A helix-borne glutamate, set among aromatic side chains, marked the site at which a 91-residue minibinder was modelled against the bacterial tRNA threonylcarbamoyladenosine biosynthesis protein TsaE. All structures and changes in binding described here were predicted, and none was measured.

Target sequence: MVKEVTLERLDVFANGLISLLTHKIVLLKGDLGAGKTTLVKAILTALKAIDQVSSPTFGIANEVQLPFETAYHLDLYRIEHSEELVQFGFEEYLYSGSYCFIEWPEIGMAYIPKAHHTIRIETIDATTRKITFI

Starting binder: GAEPTRAEVEHMVAELRAMHEAGESDLSEAEMYEIAYLLVLRMKRARAGEWVELRDQPPEVRARYQEVQRQLLAWRRRRRRRRRRRGRRRR

Here is the predicted structure of the unmutated complex.
Amino acid sequence: MVKEVTLERLDVFANGLISLLTHKIVLLKGDLGAGKTTLVKAILTALKAIDQVSSPTFGIANEVQLPFETAYHLDLYRIEHSEELVQFGFEEYLYSGSYCFIEWPEIGMAYIPKAHHTIRIETIDATTRKITFI
Amino acid sequence: GAEPTRAEVEHMVAELRAMHEAGESDLSEAEMYEIAYLLVLRMKRARAGEWVELRDQPPEVRARYQEVQRQLLAWRRRRRRRRRRRGRRRR
């Protein structure tokens, strides 16, 4: 699926996207400032997120409470070495059975199972993004 | 295949018991077995690309599972940090 979406309408897009999530692992790819974090938050809102629980990993892995499970929002931008993935428990998030939204997944690709989605966000202009969902 | 084995559940129970003895959780033995079964089931199914939802569990079981899962992640992270520091910093 490919759509052009304004940043103002990311919430509408996210509400339509959640019915297409057949896997719990969702990778987010795109340049800095493309809107990855904004889109993850919109998706979590569409999933009826209640609260952020804690971030004991200094913002690498954020825990978000949903009605029936804890979802995870991981941002690997600052990870430089694969041993850091082991240290914070990357595979334990991946195989938790819960939603796992991963920004900047490239350093962790060797750990990520085949059963996942990918969202690519590309900037078209100041207000518009091209979103590819697989 | 995808069902938890007795050995897998017992291994998880042992980890939950260690957490309890360290003061990191407040589960009874019966609760440890119940939660351990669900943890192993969901992990095994996730590794096979299958997703087991908790919505069919009683609300109190779901809440307890979520709390224990969070505690287990933190417990394992602390243990890894301790092992890495000992292996890396000596000499």

The binder's third helix ran from target Phe68 past that glutamate, Glu92, to Gln87, while its second helix and the following loop covered target Tyr95, Gly97 and Lys24. Each mutant was made from, and compared with, the best binder so far, termed the incumbent.

Arg62→Phe replaced a third-helix residue that rested on target Phe68. The variant was expected to bind much less tightly than the incumbent. Phe62 touched target Pro67, Phe68 and Glu69, and binder Gln66 shifted its hydrogen bonding from Phe68 to Glu69 and Thr70. The added packing evidently did not help, perhaps because a positive charge near Glu69 mattered more.

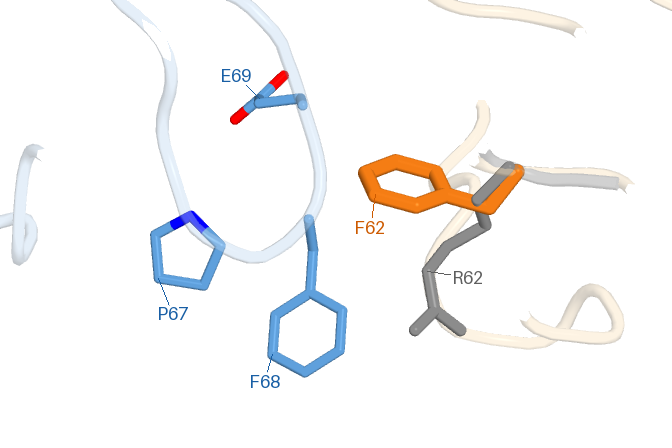
Arg62→Phe beside target Pro67, Phe68 and Glu69, with the old side chain gray, the new one orange and target residues blue. These views use one predicted model apiece and draw its polar contacts as dashes; the discussion ignores those that don't recur across predictions.

Leu54→Asn/Arg55→Phe/Leu73→Val altered two loop residues, which respectively grazed and packed against target Phe68, and a third-helix leucine lying on target Tyr72, Glu92 and Tyr93. The combination was predicted to be strongly detrimental to binding. No reliable pose emerged, and no single mutation could be blamed.

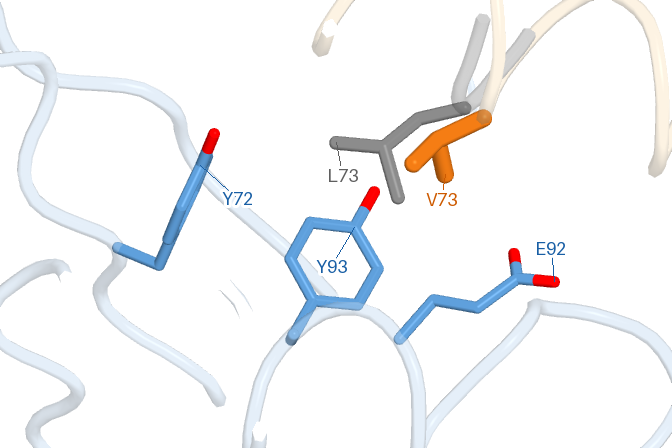
Leu73→Val, overlaid on the earlier pose, with target Tyr72, Glu92 and Tyr93.

Leu73→Phe changed only that leucine over target Tyr72, Glu92 and Tyr93. Grafting it onto the incumbent improved the predicted grip, and it was carried forward. Phe73 lay against target Glu92, Tyr93 and Ser96, where a broad ring probably covered the partly aromatic surface more fully.

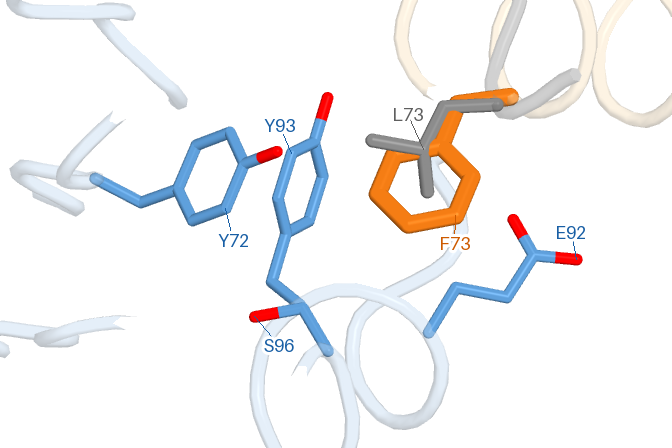
Leu73→Phe with target Tyr72, Glu92, Tyr93 and Ser96.

Met43→Ser/Tyr65→Trp/Arg84→Glu changed helical residues that, respectively, brushed target Tyr95, brushed Ser96 and packed on Gln87. The computed result pointed to a large loss in affinity. The first two contacts stayed marginal, Glu84 scarcely reached Gln87, and binder Gln66 lost its bond to the target Phe68 backbone. Charge reversal near an acidic surface may have contributed.

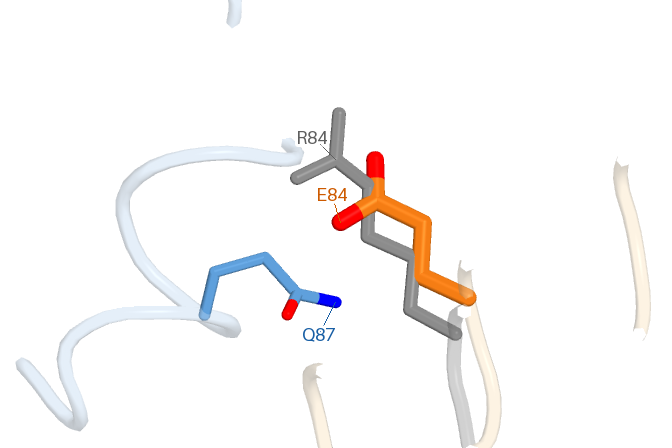
Arg84→Glu with target Gln87.

Trp51→His/Gln66→Asp/Arg76→Tyr replaced a loop tryptophan lying on target His23, Lys24, Ile25 and Gly97, a glutamine hydrogen-bonded to target Gln65 and Phe68, and a third-helix arginine paired with target Glu92. Predicted affinity came out far behind the incumbent's. The complex could not be placed confidently, plausibly because several anchors changed at once.

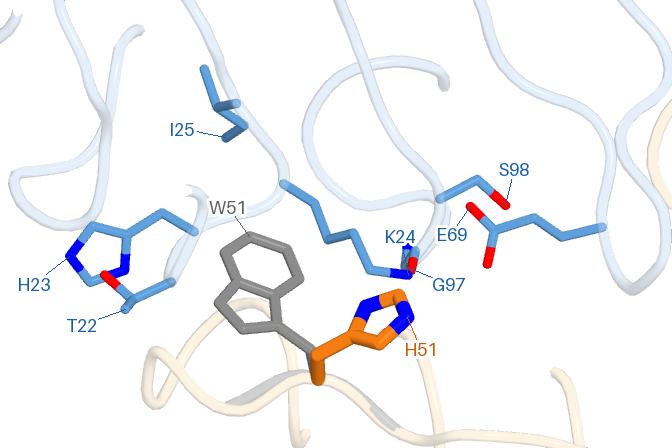
Trp51→His, overlaid on the earlier pose, with target His23, Lys24, Ile25 and Gly97.

Arg80→His replaced a third-helix arginine that bonded to the backbone of target Val86 and Gln87 and formed a salt bridge with Glu92. This variant was expected to bind far more weakly. His80 kept only a hydrogen bond to Glu92, suggesting that a short, mostly neutral ring could not both pair with the acid and reach the backbone.

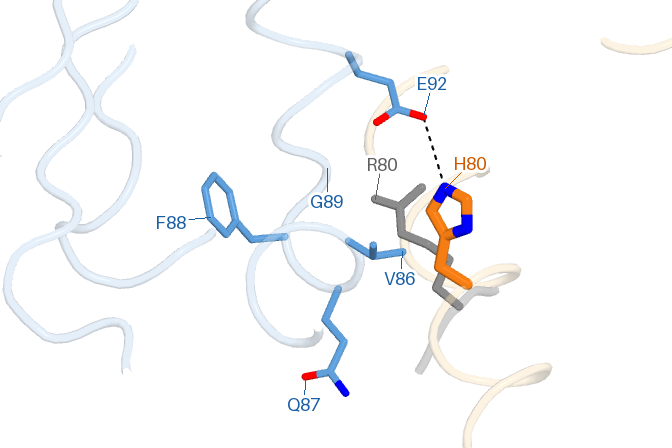
Arg80→His with target Val86, Gln87 and Glu92.

Gln66→Asn shortened a third-helix amide that bonded to target Gln65 and the Phe68 backbone and packed on Glu69. It was predicted to be about neutral for binding and was not kept. Asn66 bonded to the backbone of Phe68 and Thr70, and binder Leu54 settled against Glu69, apparently an even exchange.

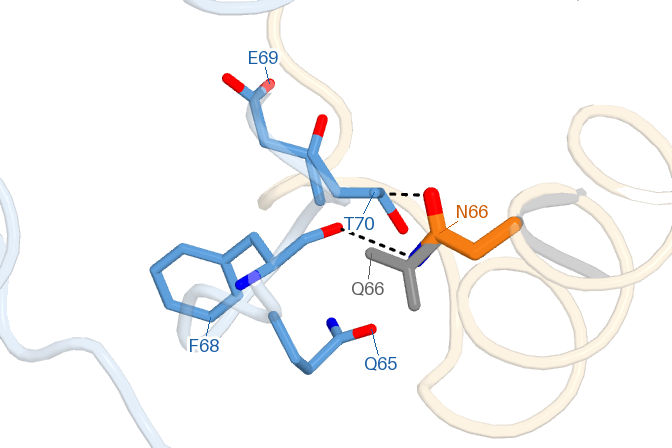
Gln66→Asn with target Gln65, Phe68, Glu69 and Thr70.

Glu53→Pro removed a loop carboxylate that paired with target Lys24 but lay near target Glu69. It left the modelled grip essentially unchanged and was not retained. Pro53 hardly met Glu69, while binder Leu54 gained that contact and Trp51 left target His23. Relief of repulsion may have offset the lost salt bridge.

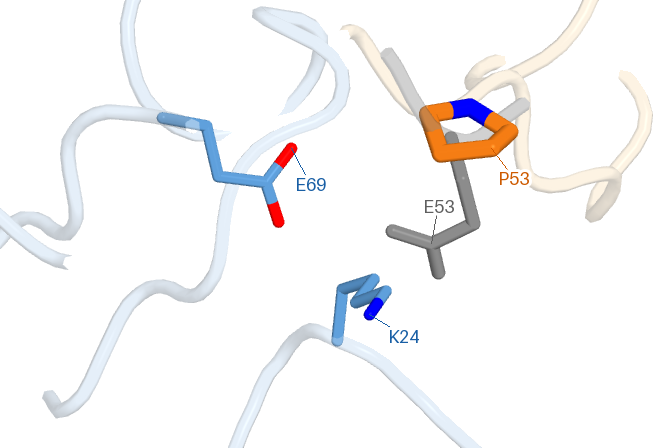
Glu53→Pro with target Lys24 and Glu69.

Arg47→Val replaced a second-helix residue leaning on target Tyr95. The prediction suggested no real difference in affinity, and the incumbent stood. Val47 still packed on Tyr95, although binder Phe73 slipped off target Ser96. The contact seemed to need nonpolar atoms rather than charge.

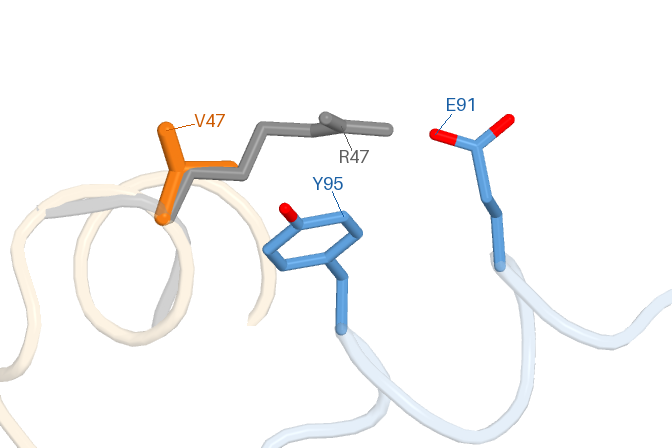
Arg47→Val with target Glu91 and Tyr95.

Arg47→Tyr/Arg76→Gly/Arg81→Trp replaced arginines that, respectively, packed on target Tyr95, paired with Glu92, and skimmed Phe58 and Gln87. Computed affinity fell far behind the incumbent's. Tyr47 kept its packing and Trp81 remained peripheral, but Gly76 made no lasting contact. The lost salt bridge and glycine's poor helix propensity were plausible but untested causes.

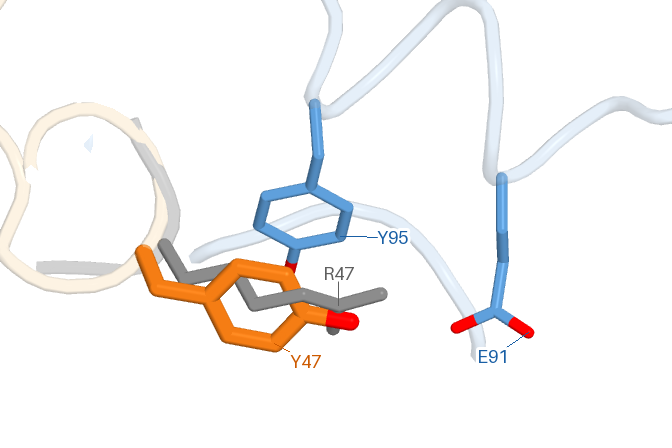
Arg47→Tyr with target Glu91 and Tyr95.

Met12→Gln/Gln66→Asn/Arg86→Gly combined shortening of the amide at target Gln65, Phe68 and Glu69 with changes to first-helix and tail residues that had no stable target contact. The variant was expected to bind more tightly and became the incumbent, with all three mutations retained. Asn66 and Leu54 behaved as before, and binder Arg70 traded a salt bridge with target Glu63 for packing and hydrogen bonding at Thr70. Because Asn66 alone had been neutral and the other two positions stayed off the target, the source of the gain was unclear.

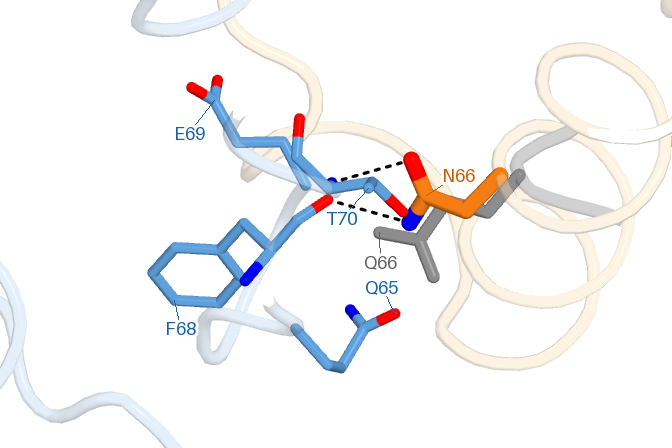
Gln66→Asn with target Gln65, Phe68, Glu69 and Thr70.

Arg42→His/Leu54→Gln/Arg84→Asn changed a second-helix arginine that paired with target Glu69 and bonded to the Ser96 and Gly97 backbone, along with residues packed on Glu69 and Gln87. Together they were predicted to harm binding severely. Gln54 and Asn84 still packed, but His42 only grazed target Tyr95 and Ser96. Binder Trp51 also lost target Ile25, and Glu53 lost Lys24, suggesting that the whole loop region had been disturbed.

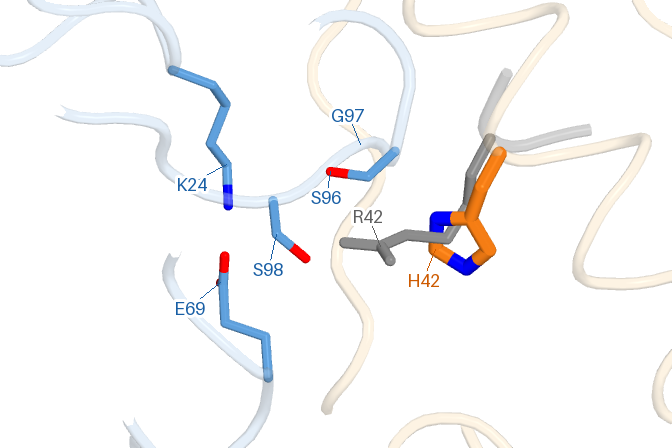
Arg42→His with target Lys24, Glu69, Ser96 and Gly97.

Trp51→Thr/Asn66→Glu/Phe73→Ala replaced the tryptophan on target Thr22 to Ile25, the amide bonded to target Phe68 and Thr70, and the ring over target Tyr72 and Tyr93. These mutations greatly loosened the predicted grip. No dependable pose was found, possibly because two large packing groups were lost and an acid was placed by target Glu69.

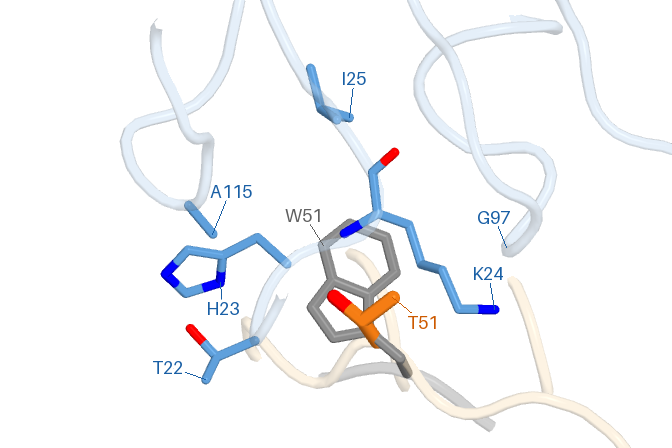
Trp51→Thr, overlaid on the earlier pose, with target Thr22, His23, Lys24, Ile25 and Gly97.

Arg42→Met/Asn66→Glu/Gln69→Arg altered the arginine at target Glu69, Ser96 and Gly97, the amide at target Phe68 and Thr70, and a third-helix glutamine bonded to target Tyr72 and Ser96. A large loss in affinity was predicted. The binder's placement was uncertain, consistent with disruption of a shared hydrogen-bond network.

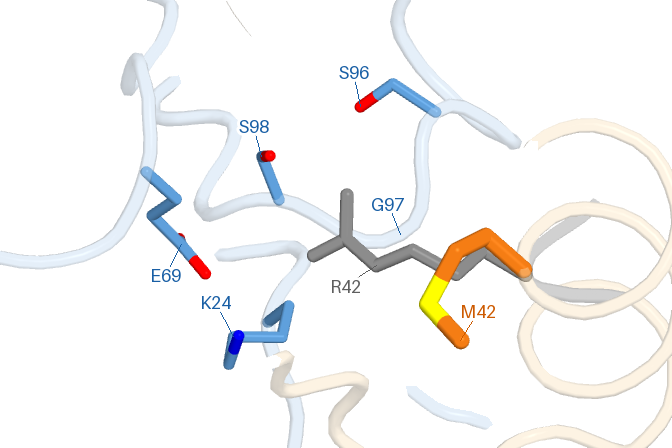
Arg42→Met, overlaid on the earlier pose, with target Lys24, Glu69, Ser96 and Gly97.

Arg80→Tyr replaced the arginine linking target Glu92 to the Val86 and Gln87 backbone. Modelled affinity came out far below the incumbent's. Tyr80 packed on target Ile60, Glu84, Gln87 and Phe88 and bonded to Glu84, while binder Arg47 gained a salt bridge with target Glu91 and Arg84 left Gln87. As with histidine, a ring apparently could not replace arginine's charge and backbone bonds.

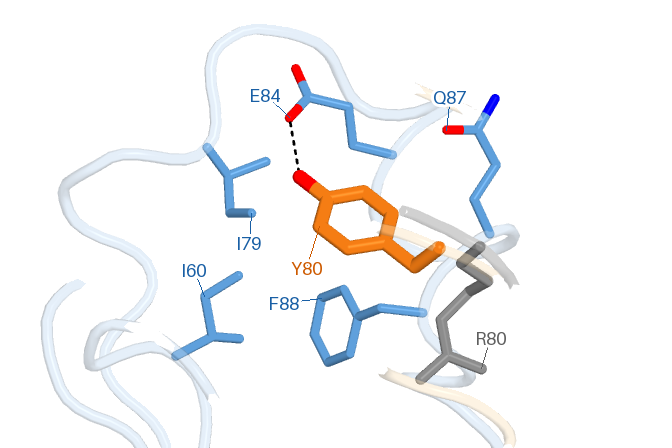
Arg80→Tyr, with the old binder overlaid on the new pose, beside target Ile60, Glu84, Gln87 and Phe88.

Arg47→Tyr/Arg62→Leu/Arg70→Lys replaced the arginines on target Tyr95 and Phe68, and one on the third helix that packed on target Val53 and Glu63 and bonded to Gln65 and Thr70. The variant was expected to bind much less tightly. It yielded no trustworthy pose. The outcome echoed the earlier loss of Arg62, although the mutations could not be separated.

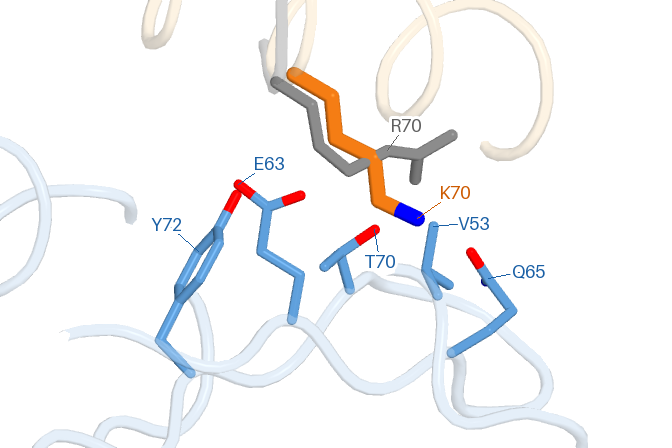
Arg70→Lys, overlaid on the earlier pose, with target Val53, Glu63, Gln65, Thr70 and Tyr72.

The best design carried Met12→Gln/Gln66→Asn/Leu73→Phe/Arg86→Gly. Its interface was modelled with confidence, and it was predicted to bind far better than the starting binder.

Final binder: GAEPTRAEVEHQVAELRAMHEAGESDLSEAEMYEIAYLLVLRMKRARAGEWVELRDQPPEVRARYNEVQRQLFAWRRRRRRRRRRGGRRRR

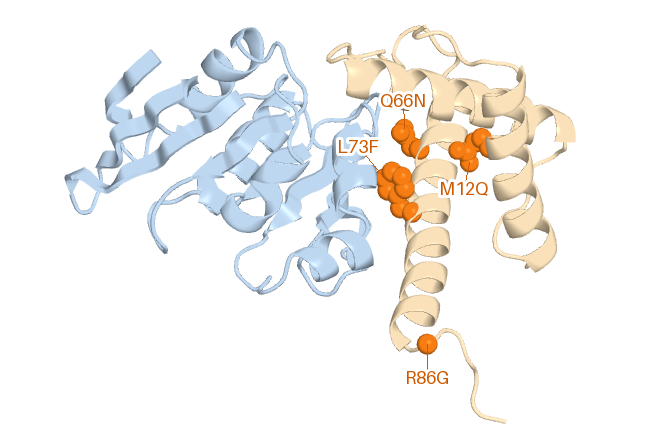
The final complex, with the target pale blue, the binder pale orange and side chains differing from the start as orange spheres.

Overall, the predictions favored an aromatic ring at binder position 73, over target Tyr93, and arginine at 80, bridging target Glu92 and the nearby backbone. They also favored arginine over phenylalanine at 62, beside target Phe68. Position 66 accepted either amide against the target backbone, while 47 tolerated valine and 53 proline.

Evidence from combined mutations only, and therefore weaker, supported keeping Trp51 on the target's His23 to Ile25 segment, Arg42 at target Glu69 and Gly97, Arg76 at target Glu92, and the hydrogen-bonding Gln69 and Arg70. Binder Arg77 contacted target Phe88 and Tyr93 but was never varied. The predictions argued against trading the arginines at 62 or 80 for rings, even when packing increased, and more tentatively against acids at 66 or 84.